The nanobody covered a largely helical face of a winged helix-turn-helix transcriptional regulator from a Chloroflexota bacterium, a surface where small hydrophobic side chains and glutamines lie among charged residues. The structures were computed rather than measured, as was every verdict on whether a substitution helped, hurt or preserved binding.

Target sequence: MDMDAFAALGDPTRRQLVQWLAVRPATATELSARLPVTRQAVVKHLGILEDARIVAKRRDGREVRYRIEAERLDAAAKWIAAVTARWEARLSRLKSHLEGS

Starting nanobody: EVQLVESGGGVVQPGRSLRLSCAASGFAFRIRVMHWVRQAPGKGLEWIGNIFVFGDTEYNPSLKSLVTISRDDSTNTLYLQMNSLRAEDTAIYYCARDAGYSTSSSGGYYYLDYWGKGTLVTVSS

This is the structural model for those sequences.
Amino acid sequence: MDMDAFAALGDPTRRQLVQWLAVRPATATELSARLPVTRQAVVKHLGILEDARIVAKRRDGREVRYRIEAERLDAAAKWIAAVTARWEARLSRLKSHLEGS
Amino acid sequence: EVQLVESGGGVVQPGRSLRLSCAASGFAFRIRVMHWVRQAPGKGLEWIGNIFVFGDTEYNPSLKSLVTISRDDSTNTLYLQMNSLRAEDTAIYYCARDAGYSTSSSGGYYYLDYWGKGTLVTVSS
């Protein structure tokens, strides 16, 4: 279980960044061209993802490229799916209770 | 081993809808970008679209109004919904996995590293 990865993937922009990085490694500039956010915001979000070890920097000549950490991402996604399913089941039981008069 | 198995093809009347499925196994499906591609008789491959890790999609502009791609990560299943089918939509439909983050070379190239065997859709009266 990894609360840092869960928090890192809670933001819509960070999920979009991960989606593009799942296709290929990219620079902050390349990612900012794909999203309606500033390059500064992209760099901030990548820092959060890096701190959670969802992504890592890699130097490619004069550029810094980010890539996903596949095992870390898979573990985090599995955990989020399990937590989401548990909450949905709880909400479904509550809904049925409230609707059953 | 990686497997992709398409299903749901068959003969369908023009104007009808059809949903194709692709069952995935042997890899972490939820973190892979997945694609649909088709090949009409006597023609080359035509990219239909893809779906990203968290469900965003991209489509071939010529097909965007006709298709919807979705995924169910709990069952490792990729879907292609096709509406208002026409005779020119007759093709073999393939699901394919993006080679992705671990195998991309430098530059902008996309690679589809694993393909299903395809499912035939025939749109005919």
């Amino acid at each position: 279980m990894d609360m840092d990865a869960f928090a890192a993937l809670g933001d819509p922009t960070r999920r979009q960044l991960v989606q593009w990085l799942a296709v290929r490694p990219a620079t902050a500039t390349e990612l900012s061209a794909r999203l309606p956010v500033t390059r500064q915001a992209v760099v901030k979000h990548l820092g959060i993802l890096e701190d959670a070890r969802i992504v890592a920097k890699r130097r490619d000549g004069r550029e810094v490229r980010y890539r996903i950490e596949a095992e870390r991402l898979d573990a985090a996604a599995k955990w989020i799916a399990a937590v989401t399913a548990r909450w949905e089941a709880r909400l479904s039981r509550l809904k049925s209770h409230l609707e059953g008069s | 081993e990686v497997q992709l198995v398409e299903s749901g093809g068959g003969v369908v009347q023009p104007g009808r809808s059809l949903r194709l499925s692709c069952a995935a196994s042997g890899f972490a499906f939820r973190i892979r970008v997945m694609h649909w591609v088709r090949q009409a008789p006597g023609k080359g491959l035509e990219w239909i679209g893809n779906i990203f890790v968290f469900g965003d999609t991209e489509y071939n502009p010529s097909l965007k109004s006709l298709v919807t791609i979705s995924r169910d990560d709990s069952t490792n299943t990729l879907y292609l919904q096709m509406n208002s089918l026409r005779a020119e939509d007759t093709a073999i439909y393939y699901c394919a996995r993006d080679a992705g983050y671990s195998t991309s070379s430098s530059g902008g190239y996309y690679y589809l590293d694993y393909w299903g065997k395809g499912t035939l859709v025939t749109v005919s009266s």

Numbering runs sequentially along each chain and follows no antibody scheme. At the start, CDR1 lay against the target helix bearing A70 to K78, CDR2 covered the patch around target Q19, and CDR3 reached target A22, V23, I68 and A70.

## Y101D+G108D

The predicted affinity of the CDR3 mutant Y101D+G108D increased. Y101 had packed against target A22, I68 and A70, with a main-chain hydrogen bond to A22; D101 traded these for a salt bridge to target R67. G108 had only grazed target R24, whereas D108 paired with target R34. Charge complementarity probably helped, though neither substitution was tested alone. This mutant became the incumbent.

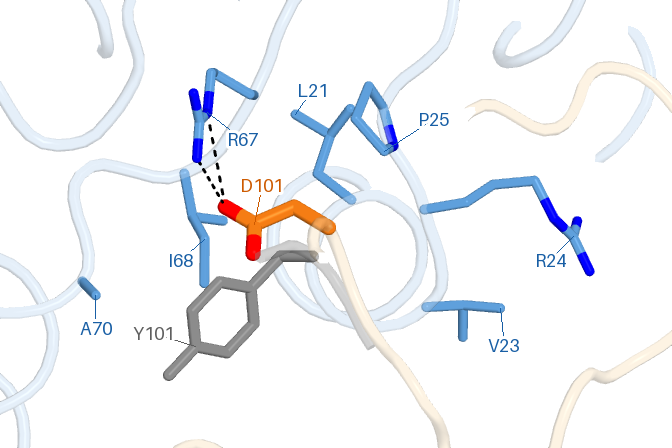
Y101D near target P25, R67 and I68, with the old side chain gray, the new one orange and target residues blue. Here and below, any dashes link polar atoms that lie close in one sampled model; the description keeps to bonds found in a majority of the models.

## S105T

S105T, in CDR3, left predicted binding about as it was. Serine and threonine both just brushed target R24 and R65, so the extra methyl apparently had little to do. Serine stayed.

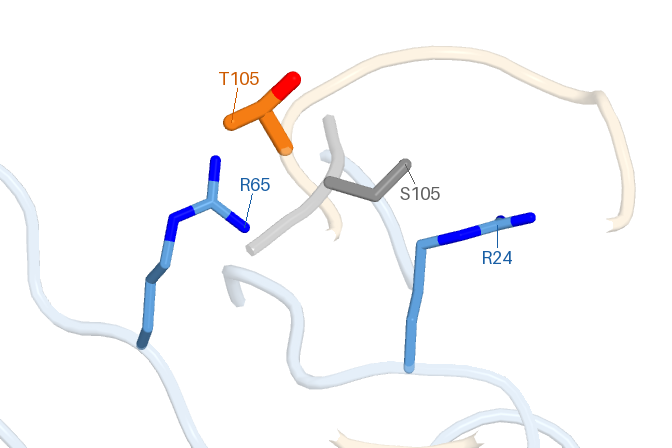
S105T beside target R24 and R65.

## R30S

R30S severely compromised predicted affinity. In the incumbent, this CDR1 arginine formed a salt bridge with target D74 and lay against A77 and K78. The mutant could not be placed reliably, suggesting that arginine's charge or reach mattered in this background.

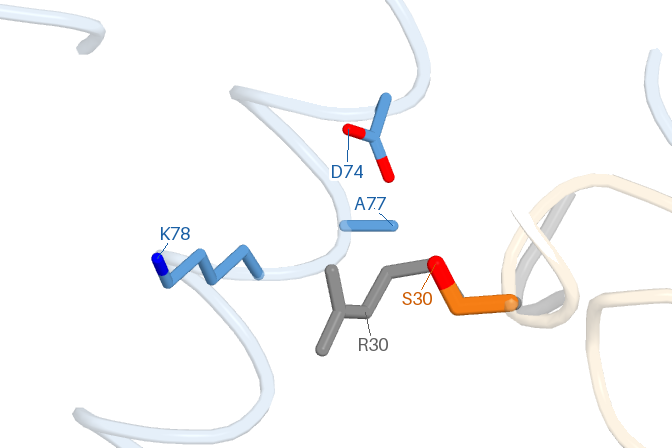
R30S laid onto the incumbent's pose, near target D74, A77 and K78.

## F54T+S104K

Against the incumbent, F54T+S104K was predicted to bind far more weakly. The CDR2 ring of F54 had nestled against target L9, R15, V18 and Q19, while S104 in CDR3 had no lasting contact. No convincing complex emerged. Loss of the ring is the likelier cause, but the lysine cannot be cleared.

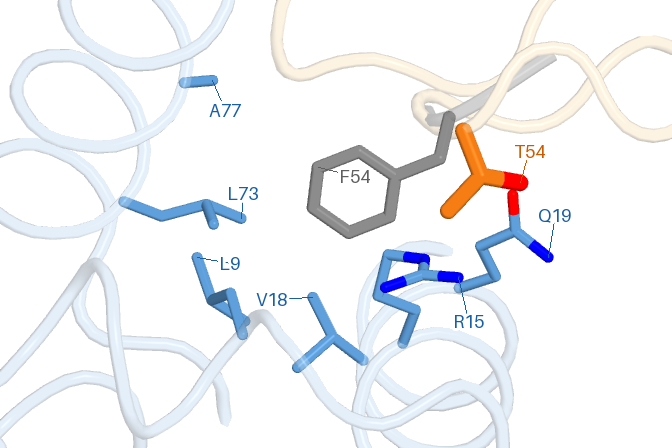
F54T laid onto the incumbent's pose, among target L9, R15, V18 and Q19.

## F52L+G100D

In the model, F52L+G100D appeared to leave the nanobody much worse at binding. F52 in CDR2 had covered target Q19, W20 and V23, and G100 in CDR3 had skimmed target A22 to P25. The mutant's placement was uncertain; either reduced packing or an acid crowding the glycine's space could have been responsible.

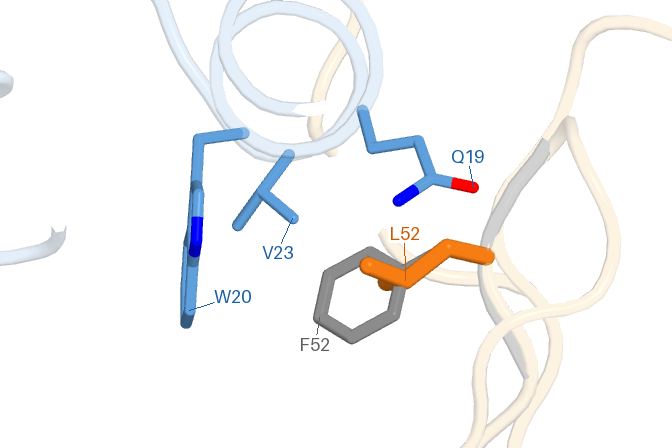
F52L superposed on the incumbent's pose, with target Q19, W20 and V23.

## I31L+D56L

The computed affinity of I31L+D56L fell sharply. I31 in CDR1 had fitted against target A70, L73 and D74, and D56 in CDR2 had hydrogen-bonded to target Q16 and Q19. Leucine changes the branching at the first site and cannot make those bonds at the second. No reliable pose remained, and the effects could not be separated.

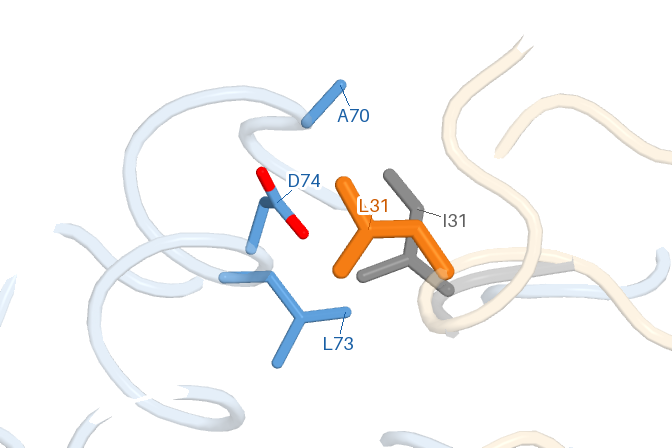
I31L laid onto the incumbent's pose, beside target A70, L73 and D74.

## F52L

F52L alone, in CDR2, greatly weakened predicted binding. The nanobody again had no dependable placement, so G100D was not needed for the earlier loss. Leucine is hydrophobic, but apparently could not replace a broad, flat ring against target Q19, W20 and V23.

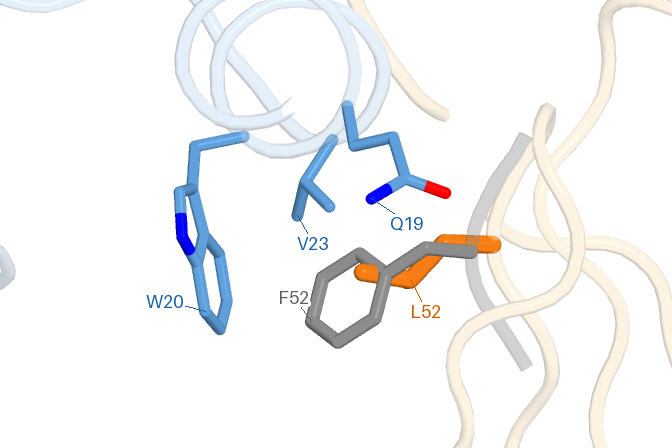
F52L against target Q19, W20 and V23.

## D108E

D108E largely spared predicted affinity. The salt bridge to target R34 disappeared, and the longer glutamate found no stable partner, which suggests that this particular CDR3 pairing contributed little. The incumbent kept aspartate.

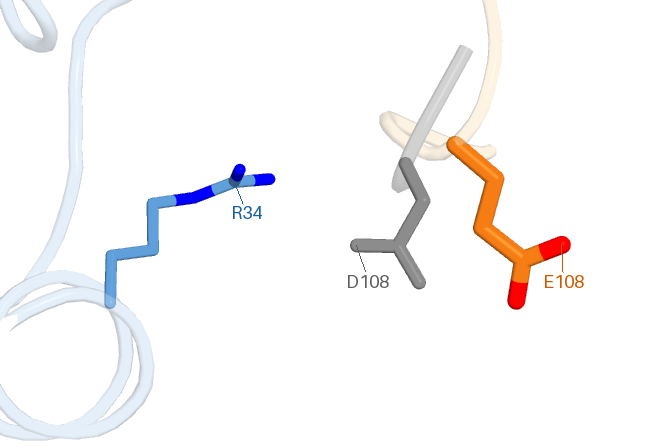
D108E near target R34.

## F52V+S106R

Compared with the incumbent, F52V+S106R was expected to bind far more weakly. S106 in CDR3 had no persistent contact to lose, while valine removed the ring covering target Q19, W20 and V23. The lack of a credible pose echoed F52L, although the arginine may have contributed.

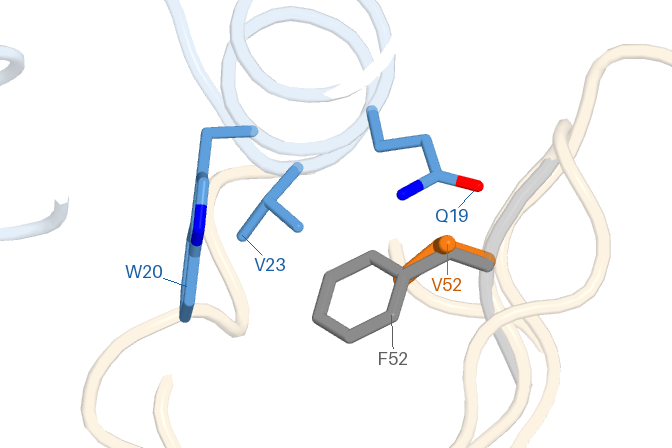
F52V laid onto the incumbent's pose, facing target Q19, W20 and V23.

## D56N

In the model, D56N left the nanobody much worse at binding. Aspartate had hydrogen-bonded to target Q16 and Q19, and the mutant could not be positioned with confidence. Asparagine is nearly the same size, so the charge, or having both oxygens as acceptors, probably mattered.

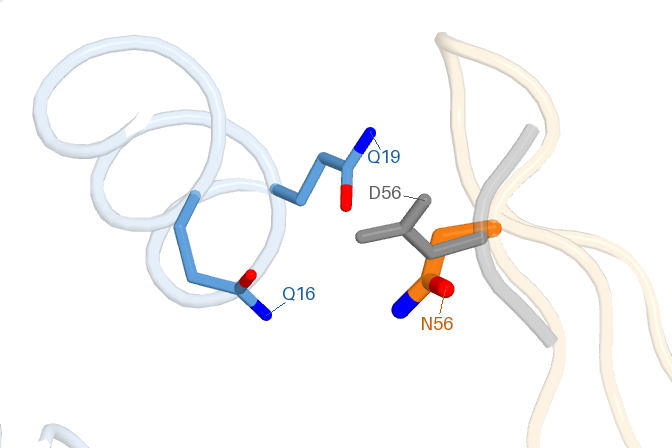
D56N beside target Q16 and Q19.

## R30E+D56Y

The predicted affinity of R30E+D56Y dropped steeply. Glutamate put an acid where arginine had paired with target D74, and tyrosine put a bulky ring where aspartate had engaged target Q16 and Q19. Either could explain why no trustworthy complex was found.

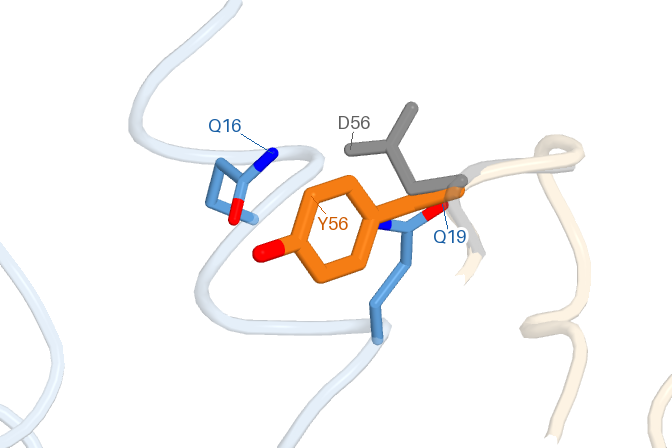
D56Y superposed on the incumbent's pose, with target Q16 and Q19.

## V53I

V53I, in CDR2, greatly strengthened predicted binding. Valine had hardly reached target Q19 and A22; isoleucine packed against both, and binder G55 gained a backbone hydrogen bond to Q19. The extra carbon probably filled a small gap and seated the loop better. This became the incumbent, with D101 and D108 retained.

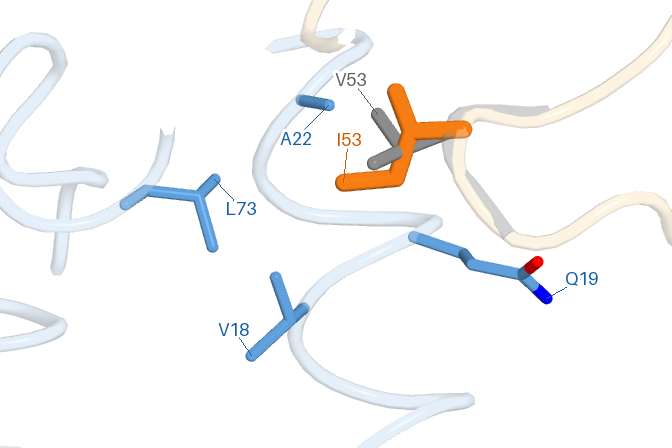
V53I among target V18, Q19, A22 and L73.

## D101N+Y110F

D101N+Y110F badly compromised computed affinity. D101, which by now rested against target P25, became an asparagine that only grazed target R67. Y110 had packed against target V23, whereas phenylalanine merely brushed R24. Both conservative CDR3 substitutions thus shed packing, and neither can be blamed alone.

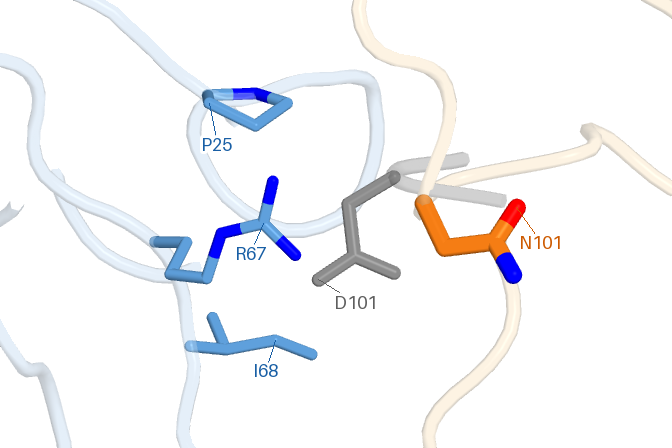
D101N near target P25, R67 and I68.

## R30S+G107L

R30S+G107L and the incumbent were predicted to bind about equally. S30 hydrogen-bonded to target D74 but lost arginine's salt bridge and packing. In CDR3, L107 lay against target V23, R24, E30 and R34, and its backbone hydrogen bond moved from R24 to R34. A gain there may have offset a loss in CDR1. The pair was not kept.

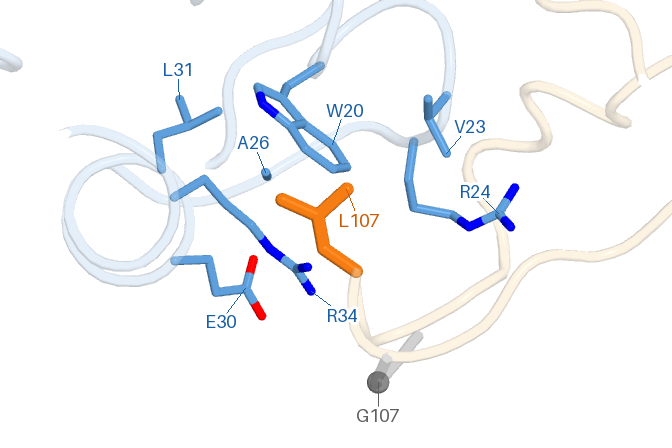
G107L near target V23, R24, E30 and R34, with the old binder laid onto the new pose.

## D98N+G107L

In the model, D98N+G107L appeared to make the nanobody a better binder. N98, in CDR3, still packed against target V23 and added a hydrogen bond to its backbone, plausibly because an amide can donate where a carboxylate cannot. L107 lay along target R24, E30 and R34, bonding to R34 through the backbone, and binder S106 gained a backbone hydrogen bond to target R24. The credit could not be divided, and both substitutions entered the incumbent.

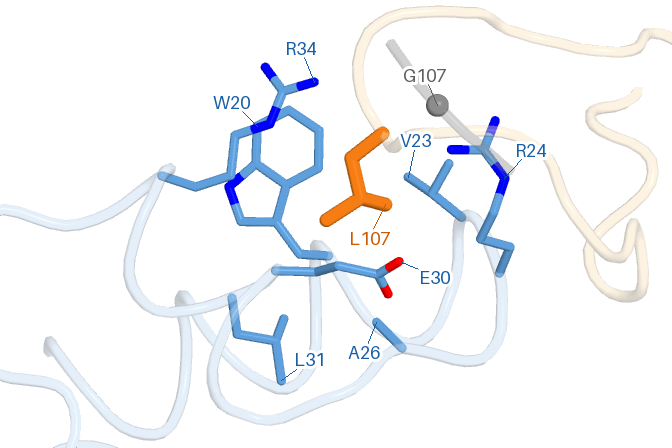
G107L beside target R24, E30 and R34, with the old binder superposed on the new pose.

## F52Q

The modelled affinity of F52Q decreased greatly. Glutamine still met target Q19 and V23 but lost W20. Elsewhere, binder D56, S106 and L107 lost their contacts with target Q16, R24 and E30, respectively. The ring may therefore have helped to seat both CDR2 and CDR3.

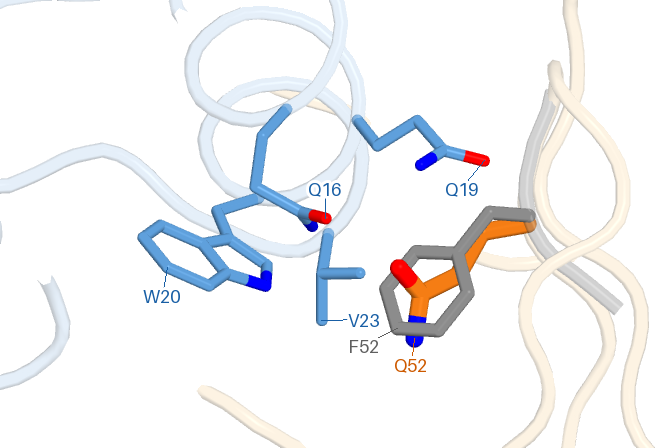
F52Q with target Q16, Q19, W20 and V23.

## N98I+Y111R

N98I+Y111R, in CDR3, weakened predicted binding. Isoleucine kept the packing against target V23 but not the hydrogen bond, and R111 lost tyrosine's glancing contact with target R24. Binder L107 also left target E30. New packing by binder Y109 against target W20, V23 and R24 evidently did not compensate.

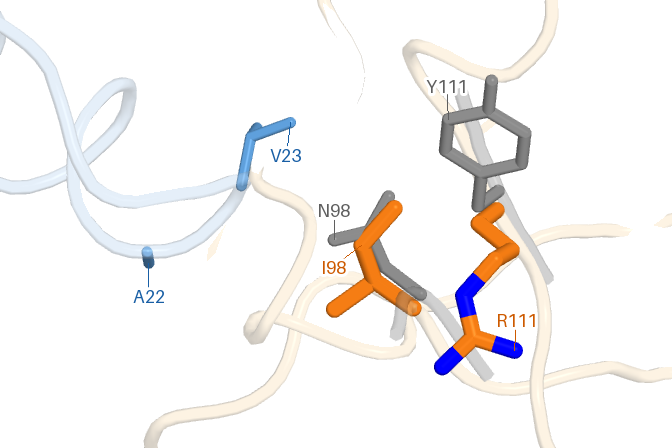
N98I+Y111R with target A22 and V23.

## R30S+S105G

R30S+S105G left expected affinity essentially intact. S30 again hydrogen-bonded to target D74, while G105 only skimmed target R24 and E30. The backbone bond to R24 passed from binder S106 to S102, and binder L107 reached target A26. The improved interface may have depended less on R30, or G105 may have compensated. The incumbent stood.

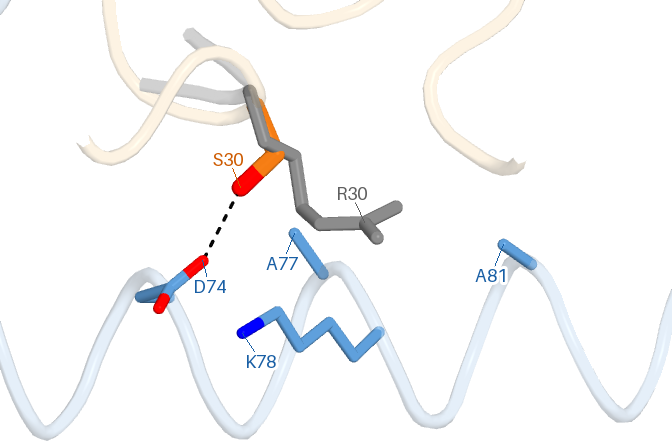
R30S near target D74, A77, K78 and A81.

## G55T

Set against the incumbent, G55T was predicted to bind more weakly. Either residue made only marginal contact with target Q19, and binder I53 even gained packing against target V18, so the contacts do not explain the loss. This CDR2 turn may need glycine's backbone freedom.

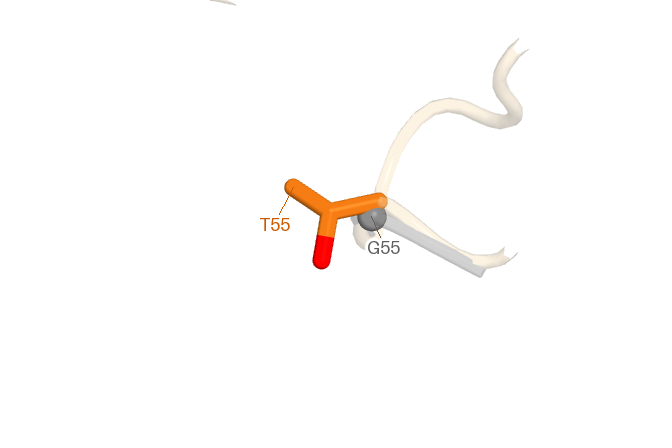
G55T, with no target residue close enough to be drawn.

## The resulting design

The best design carried V53I+D98N+Y101D+G107L+G108D and was predicted to bind far better than the start.

Final nanobody: EVQLVESGGGVVQPGRSLRLSCAASGFAFRIRVMHWVRQAPGKGLEWIGNIFIFGDTEYNPSLKSLVTISRDDSTNTLYLQMNSLRAEDTAIYYCARNAGDSTSSSLDYYYLDYWGKGTLVTVSS

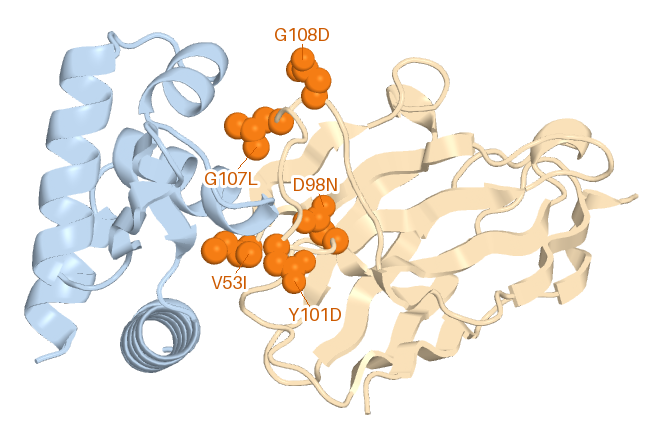
The whole final complex, with the target pale blue, the binder pale orange and side chains that differ from the start as orange spheres.

The predictions favored a closely fitted CDR2 around target Q19: an aromatic F52 against target W20 and V23, I53 reaching target A22, glycine at 55, and the D56 carboxylate engaging target Q16 and Q19. Binder F54, I31 and Y110 supplied further hydrophobic packing, though each was changed only alongside another substitution. Arginine at binder position 30 suited target D74, with serine tolerated only in later double mutants.

In CDR3, the favored combination was an amide at 98 for the target V23 backbone, leucine at 107 along target R24, E30 and R34, and acids at 101 and 108 near this arginine-rich edge. Position 105 was permissive, and 108 accepted either acid. The predictions argued most clearly against replacing the ring at 52 with an aliphatic or polar side chain, neutralizing D56, or putting threonine at 55.